# Tuning a minibinder against a bacterial response regulator

The target is a response regulator receiver domain-containing protein from bacteria.

Target sequence: MTTAQTVLIVEDEFLIRLSACETFTEAGFVVLQAESGEQAVEILSDDSQIDVVFTDIRLGGALTGWDVAEEARIKRPDVRVIYASGNAIDPTRNVSGSQFFGKPYDPEVIVDACRRPAAR

Starting minibinder: MSEEEREERLRERLEILIEGLRELKDLYEELEGADPSEFDYTLTRIRTYRMAIAREYRKLKAEYGDRVDPLFAELKDEFDDDDFLEYFR

Predicted complex (target, then binder):
Amino acid sequence: MTTAQTVLIVEDEFLIRLSACETFTEAGFVVLQAESGEQAVEILSDDSQIDVVFTDIRLGGALTGWDVAEEARIKRPDVRVIYASGNAIDPTRNVSGSQFFGKPYDPEVIVDACRRPAAR
Amino acid sequence: MSEEEREERLRERLEILIEGLRELKDLYEELEGADPSEFDYTLTRIRTYRMAIAREYRKLKAEYGDRVDPLFAELKDEFDDDDFLEYFR
């Protein structure tokens, strides 16, 4: 029994979040959205099925996309993590097996990445 | 969805784009006062907003056709500001 993938999209800028959420919804994903790292961590604290976390690194609150990804992996060790990056990345905090996409990104490119098997 | 509901939804979506254009104007103004350490960050936000606006507008034109351009022009009257047009190149 195959179900649609669930993606958590973490983006503090409304129009950008709307654009990404619409694109993933149109591609058949179940979409959860968060406007802050704090909201994302709240969503991740329960046992909801989340197959992908797509997060901006630099968020408006105290928590970053690094924190969000680390939190996601606590209950979901195999969750796919995709970071959106605008600048040179302060290295060292990305979770294992994660991917980076530069800003500005086309949300359809991110969707396509989620449909491909993870690299071996 | 009725034609009335469809037209109202188009207007709502275009108003979101108008708000995006307001944010873009604010970002260009931020760039004028930006500390060098924040310049690349603000530019990235500008580029990201421009792409999102363009993508959504293309989707609206594909979905609603000839209704989009005249309605967007009507809603854009508040952006009849020469300074803003200079920033939006």

All structures and outcomes here were computed, and none has been confirmed by experiment.

## Step 1: Arg47Met

Arg47Met, in the binder's second helix, was predicted to be tolerated. Arginine had rested against the target's Pro104, and methionine did the same. That contact probably depended on the length of the side chain more than on its charge. The starting design remained the incumbent, the best design so far.

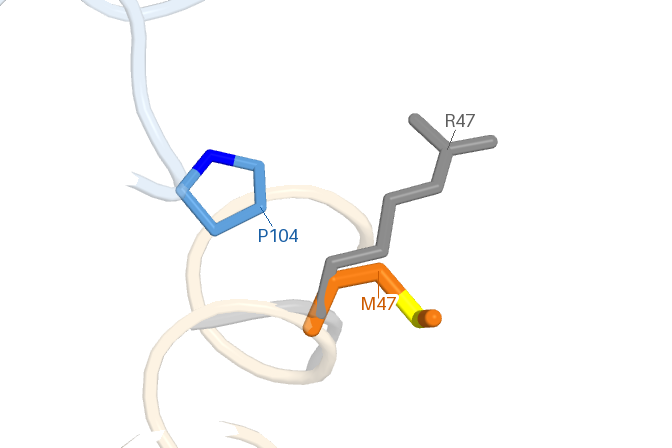
Arg47Met beside the target's Pro104, with the old side chain in gray, the new one in orange and the target in blue. Throughout, dashed lines are the polar contacts of just the one model drawn; the text follows the consensus of the predictions, so the two can differ.

## Step 2: Asp40His

With Asp40His, predicted affinity was essentially unchanged. On helix 2, the aspartate had no lasting contact with the target, whereas histidine hydrogen-bonded to the backbone of the target's Gly86 and lay against Asn87. The binder's Met51 also reached the target's Asp106. These additions brought no clear benefit, and the mutation was dropped.

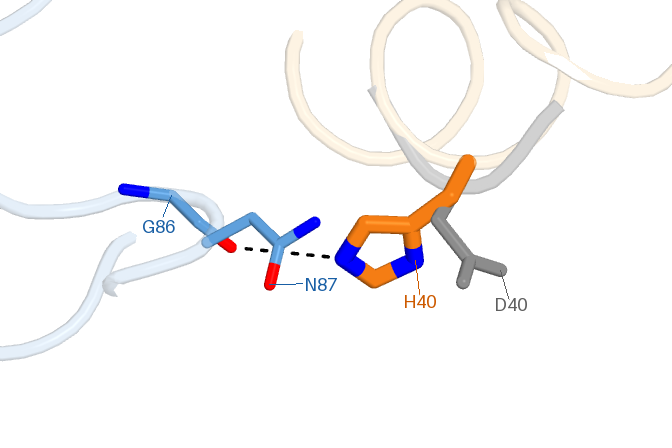
Asp40His with the target's Gly86 and Asn87.

## Step 3: Arg45Lys/Lys59Met

Arg45Lys/Lys59Met produced a large predicted loss and was discarded. Both positions lie on helix 2, where Arg45 had formed a salt bridge with the target's Glu13, and Lys59 with Glu22 and Glu26. Lysine keeps arginine's charge with a shorter reach, while methionine has no charge to offer. The variant could not be placed reliably on the target, and neither mutation could be blamed individually.

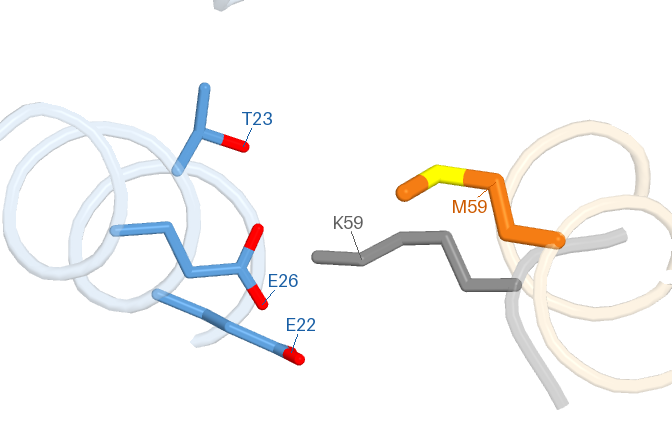
Lys59Met near the target's Glu22, Thr23 and Glu26.

## Step 4: Tyr41Glu/Thr48Ile

Tyr41Glu/Thr48Ile, also on helix 2, was predicted to be severely damaging. Tyr41 had leaned on the target's Arg58, and Thr48 on Ile16. Glutamate might seem a natural partner for arginine, and isoleucine for another isoleucine, yet no dependable binding arrangement emerged. The missing ring, the added bulk at position 48 or both could have been responsible. The incumbent stayed.

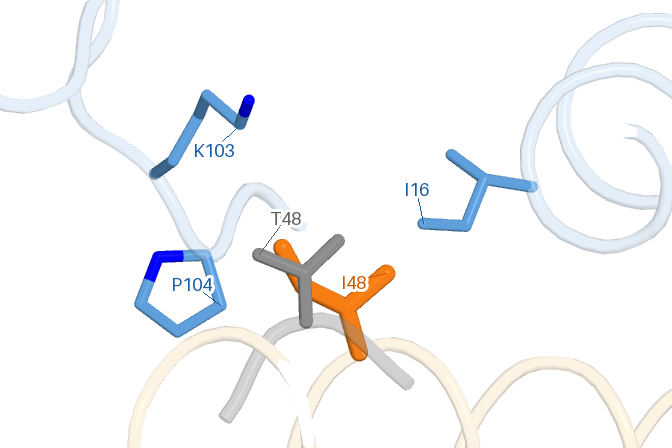
Thr48Ile among the target's Ile16, Lys103 and Pro104.

## Step 5: Tyr41Lys

Tyr41Lys made predicted binding much weaker and was rejected. It put a positive charge where the tyrosine had met the target's Arg58, and the binder's placement became uncertain. Repulsion may have contributed, but the earlier variant with glutamate here also fared badly. A plausible shared cause is the loss of the aromatic ring, whose flat face suits an arginine side chain.

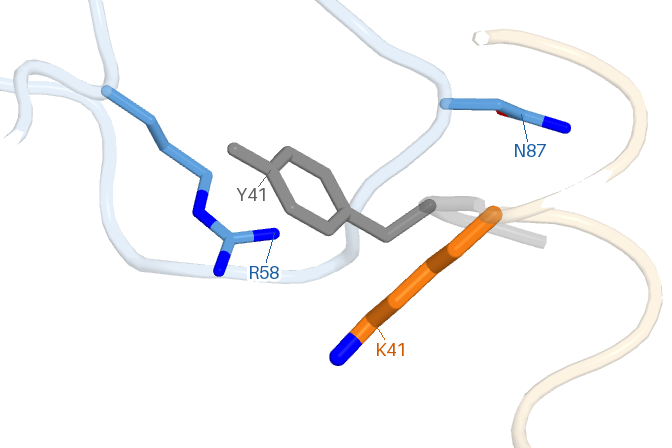
Tyr41Lys near the target's Arg58 and Asn87.

## Step 6: Met51Phe

Met51Phe was computed to be favorable. From helix 2, methionine had contacted only the target's Pro104, while phenylalanine spread across Pro104, Tyr105 and Asp106. A broad, rigid ring probably covers this target loop better than a thin, flexible chain, and aromatic rings often sit well against proline. This variant became the incumbent.

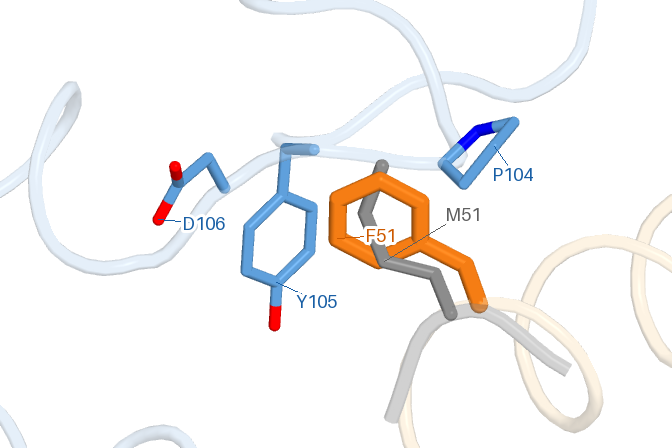
Met51Phe against the target's Pro104, Tyr105 and Asp106.

## Step 7: Ile53Val

Predicted affinity decreased with Ile53Val. Both residues reached from helix 2 to the target's Leu15, but valine is a carbon smaller and presumably buried less of that hydrophobic side chain. A hydrogen bond gained between the binder's Arg55 and the target's Ser19 did not make up the difference, so isoleucine stayed.

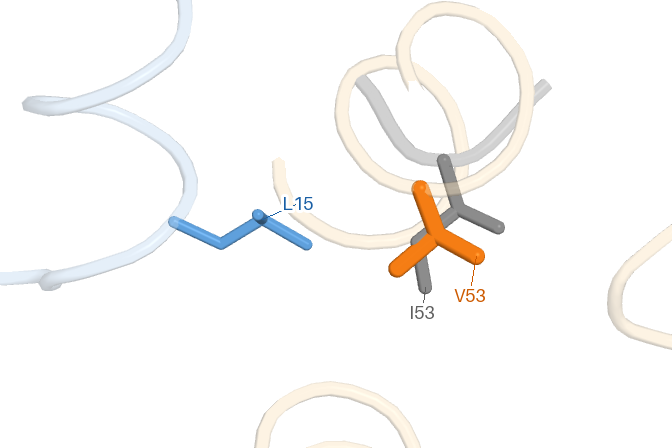
Ile53Val next to the target's Leu15.

## Step 8: Thr48Tyr

Thr48Tyr was computed to be strongly unfavorable and was set aside. In the incumbent, this helix 2 threonine nestled against the target's Ile16 and Lys103. With tyrosine, no trustworthy complex was obtained. The space is likely too tight for a large side chain, which would also fit the earlier loss with the pair containing Thr48Ile.

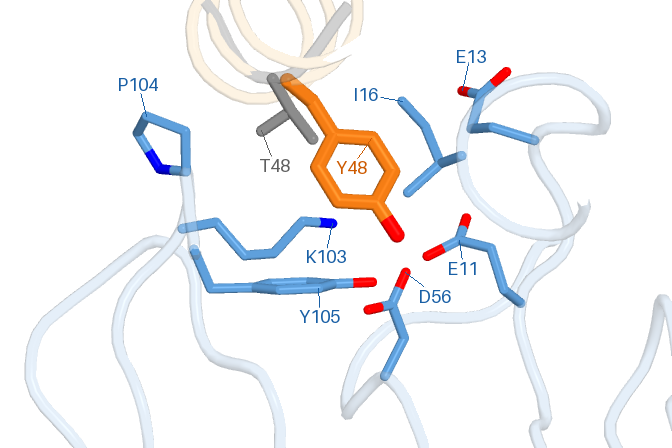
Thr48Tyr laid onto the earlier design's pose, with nearby target residues including Ile16, Lys103 and Pro104.

## Step 9: Arg45His/Tyr49Thr

For Arg45His/Tyr49Thr, predicted binding was weaker. Histidine touched and hydrogen-bonded to the target's Glu13, replacing arginine's salt bridge. One turn along helix 2, Tyr49 had covered the target's Glu13, Leu15 and Ile16, whereas threonine only grazed Leu15 and Ile16. Leaving that hydrophobic patch less covered may have been the cost, though the two effects could not be separated. The pair was not kept.

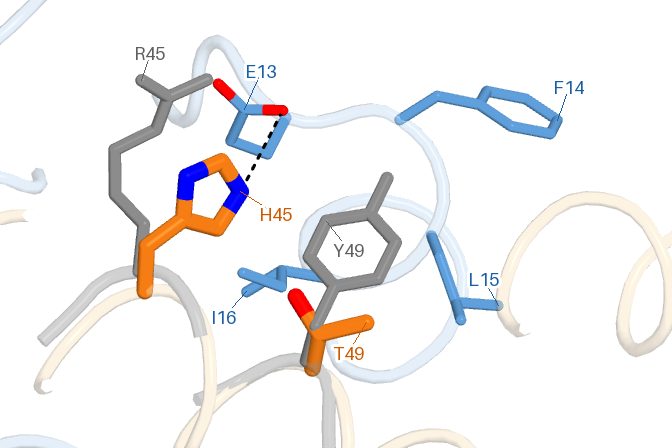
Arg45His/Tyr49Thr with the target's Glu13, Phe14, Leu15 and Ile16.

## Step 10: Ile53Thr

Ile53Thr came out as a predicted loss. The smaller, more polar threonine hardly reached the target's Leu15, although a salt bridge appeared between the binder's Arg9 and the target's Glu22. Together with the valine result, this suggested that position 53 needs enough nonpolar bulk to meet Leu15 fully. The incumbent was retained.

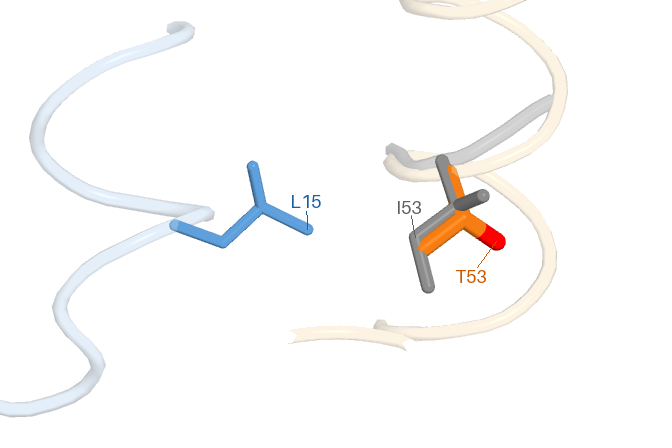
Ile53Thr beside the target's Leu15.

## Step 11: Phe51Leu

With Phe51Leu, predicted affinity decreased sharply. The ring that had spanned the target's Pro104, Tyr105 and Asp106 was gone, and the binder no longer docked convincingly. Hydrophobicity alone was evidently insufficient. Since methionine had been workable here, leucine's shorter, branched shape may be a poor match for the loop. Phenylalanine stayed.

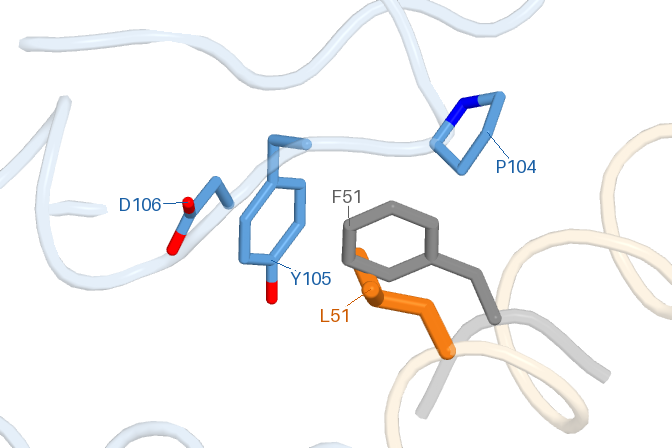
Phe51Leu at the target's Pro104, Tyr105 and Asp106.

## Step 12: Arg45Leu

Arg45Leu was predicted to be tolerated, leaving the incumbent in place. Leucine gave up the salt bridge to the target's Glu13 but still rested against that residue. Exposed salt bridges often contribute little because water competes for both charges, which may apply here. The losses in steps 3 and 9 therefore cannot be explained simply by a need for arginine at this position.

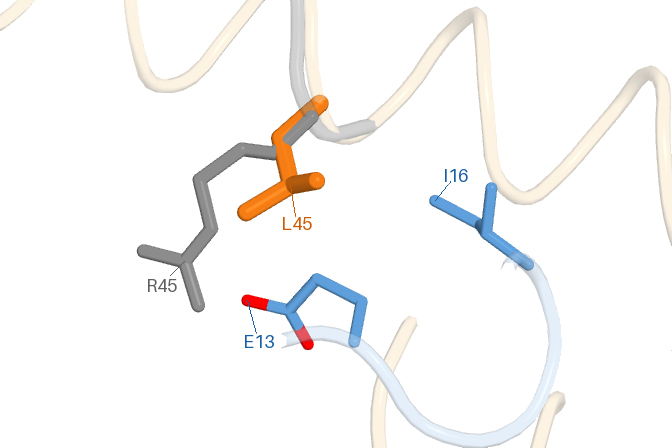
Arg45Leu near the target's Glu13 and Ile16.

## Step 13: Tyr41Leu/Phe51Leu

Tyr41Leu/Phe51Leu was computed to be highly unfavorable and was discarded. It stripped helix 2 of the rings facing the target's Arg58 and its Pro104 to Asp106 loop, and the modelled complex became unreliable. Phe51Leu had already caused a large loss alone, so this step revealed little about leucine at position 41.

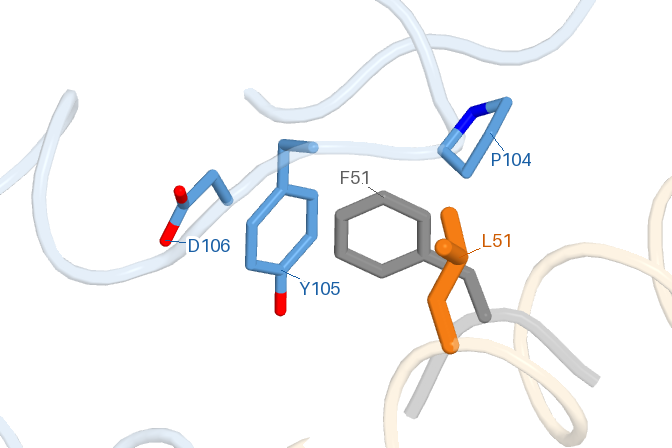
Phe51Leu, one mutation of the pair, with the target's Pro104, Tyr105 and Asp106.

## Step 14: Glu23Pro

Glu23Pro, in the binder's first helix, was predicted to be damaging and was dropped. Neither residue held a persistent contact with the target. Elsewhere, the binder's Leu17 gained contact with the target's Leu15, and the binder's Ala52 with the target's Ile16, so the contacts did not explain the loss. Proline lacks the backbone hydrogen-bond donor a helix relies on and may have distorted the fold.

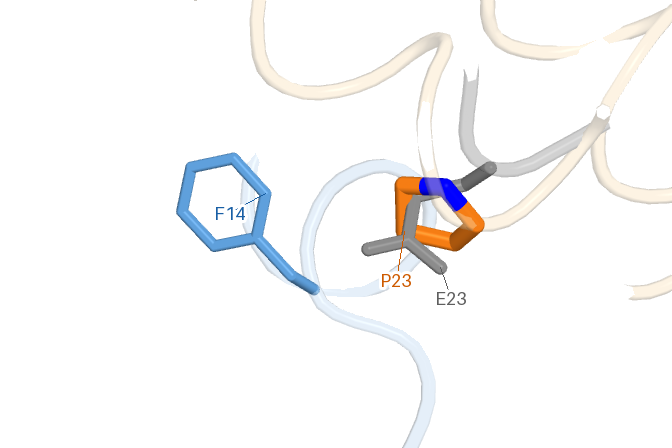
Glu23Pro near the target's Phe14.

## Step 15: Tyr49Thr/Ala52Thr

Tyr49Thr/Ala52Thr was predicted to be advantageous. Position 49 gave up its hold on the target's Glu13, Leu15 and Ile16, keeping just a light touch on Ile16. A turn further along helix 2, Thr52 settled against both Leu15 and Ile16, where alanine had only brushed Ile16. The binder's Arg55 and Glu56 also gained hydrogen bonds to the target's Ser19, with Glu56 lying against it.

Tyr49Thr had been part of a predicted loss in step 9. Here, Thr52 may have taken over the hydrophobic patch while the smaller residue at 49 let the helix sit closer. Neither mutation was tested alone, so the credit belongs to the pair, which joined Phe51 in the new incumbent.

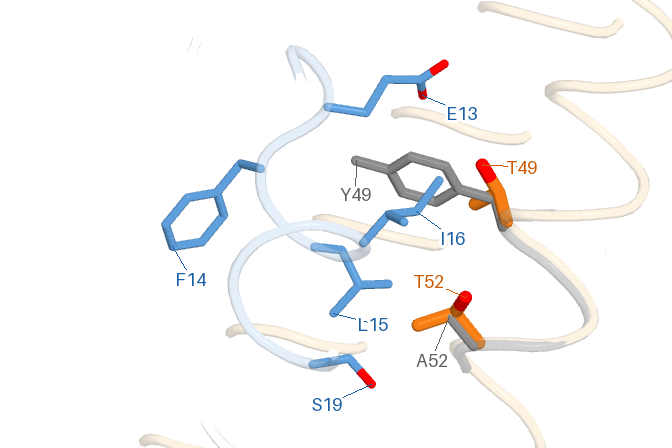
Tyr49Thr/Ala52Thr with the target's Glu13, Phe14, Leu15, Ile16 and Ser19.

## Step 16: Arg13Phe

Arg13Phe, on helix 1, left predicted binding about the same. Arginine had no stable target contact, and phenylalanine merely skimmed the target's Glu22, an unpromising partner for a nonpolar ring. Meanwhile, the binder's Thr44 lost its contact and backbone hydrogen bond with the target's Gly86. The mutation was not adopted.

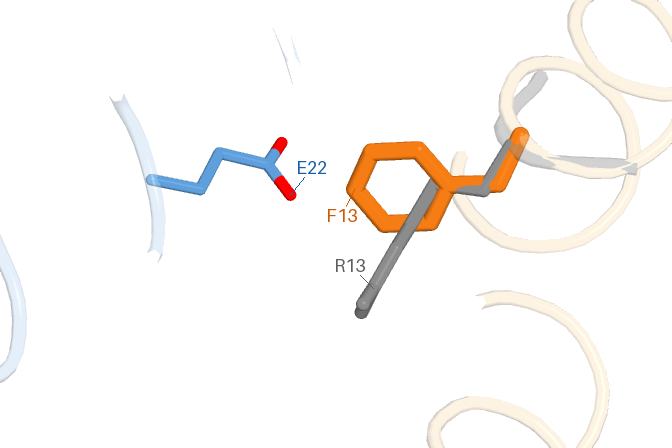
Arg13Phe near the target's Glu22.

## Step 17: Asp80Gly/Arg89Gln

Asp80Gly/Arg89Gln was computed to be neutral. Both positions lie in loop regions toward the binder's C terminus, and neither engaged the target before or after, which probably explains why their charges were dispensable. The hydrogen bond from the binder's Thr44 to the target's Gly86 disappeared here too, without evident cost. The incumbent stood.

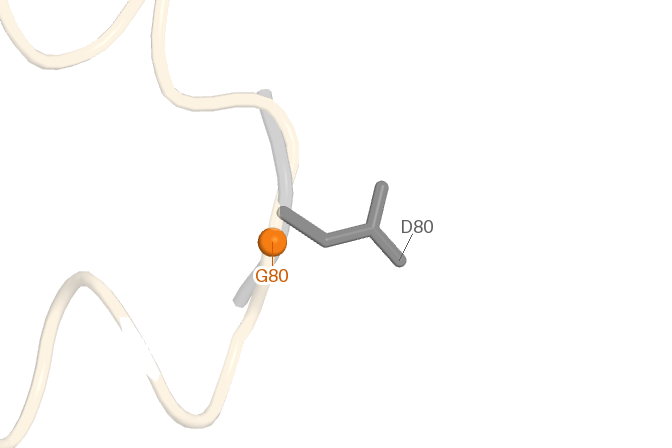
Asp80Gly, with no target residue close enough to be drawn.

## Step 18: Leu24Val

Predicted affinity held steady with Leu24Val. This helix 1 position made no regular contact with the target as either residue. Unlike the trimming of Ile53, losing a carbon here took nothing directly from the interface. The change was not carried forward.

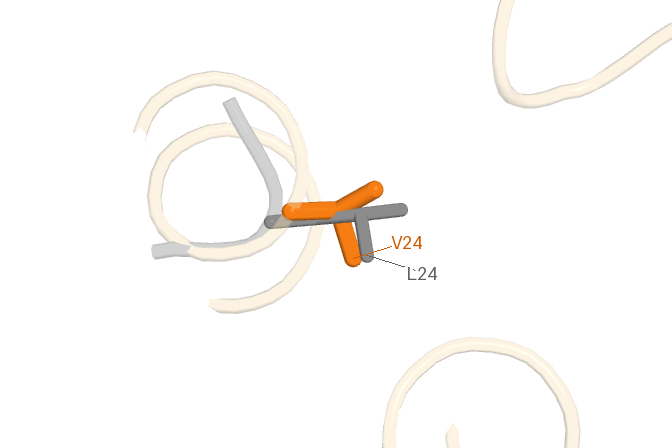
Leu24Val, with no target residue near enough to be shown.

## Step 19: Ser37Asp/Arg55Leu

Ser37Asp/Arg55Leu, both on helix 2, was predicted to be tolerated. Position 37 stayed clear of the target. Arg55 had hydrogen-bonded to the target's Ser19 and Thr23, formed salt bridges with Asp106 and Glu108, and rested on Pro107. Leucine kept only the proline contact. The binder also lost Thr44's hydrogen bond to the target's Gly86 and Lys59's salt bridge to Glu26.

The contacts did not readily explain so little change. Perhaps the polar bonds only just repaid the cost of shedding water, and covering Pro107 mattered more. The incumbent was kept.

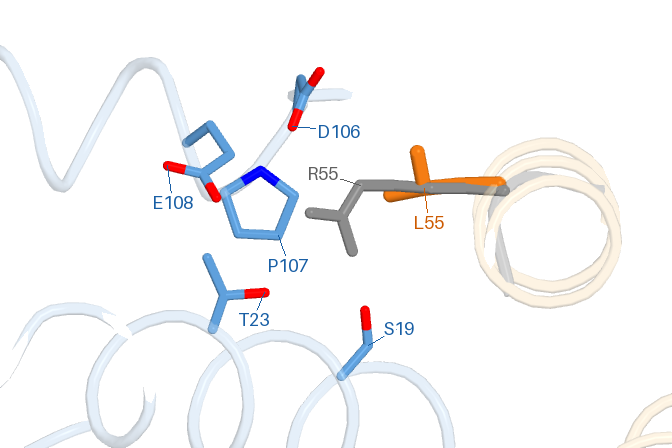
Arg55Leu among the target's Ser19, Thr23, Asp106, Pro107 and Glu108.

## What the predictions favor

The best design was the one from step 15, carrying Tyr49Thr/Met51Phe/Ala52Thr. Its predicted binding was much stronger than the starting design's, and its interface was modelled with confidence.

Final minibinder: MSEEEREERLRERLEILIEGLRELKDLYEELEGADPSEFDYTLTRIRTTRFTIAREYRKLKAEYGDRVDPLFAELKDEFDDDDFLEYFR

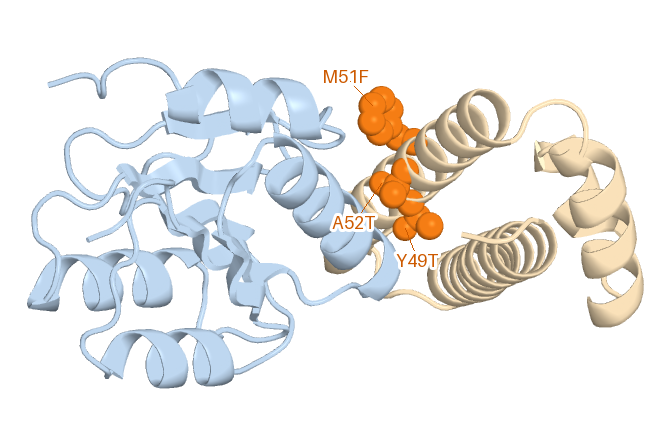
The whole final complex, with the target in pale blue, the binder in pale orange and the side chains that differ from the start as orange spheres.

The predictions favor a binder whose second helix fits closely against the target's Leu15 and Ile16 and its Lys103 to Pro107 stretch. On the binder, that means phenylalanine at 51 across the target's Pro104, Tyr105 and Asp106, and isoleucine at 53 against Leu15. Position 48 appears to need a compact residue such as threonine, and tyrosine is best kept at 41 beside the target's Arg58. Threonines at 49 and 52 are favored as a pair, with Thr52 covering Leu15 and Ile16.

Charged side chains looked more negotiable. Binder positions 45, 47 and 55 each accepted a nonpolar residue that kept touching the target, and extra polar contacts did not guarantee a predicted gain. Lys59 is prudent to retain, since its only replacement came within a large predicted loss.

The predictions argue against a bulky ring at 48, leucine at 51, smaller residues at 53, lysine in place of Tyr41, and proline at 23 within the first helix.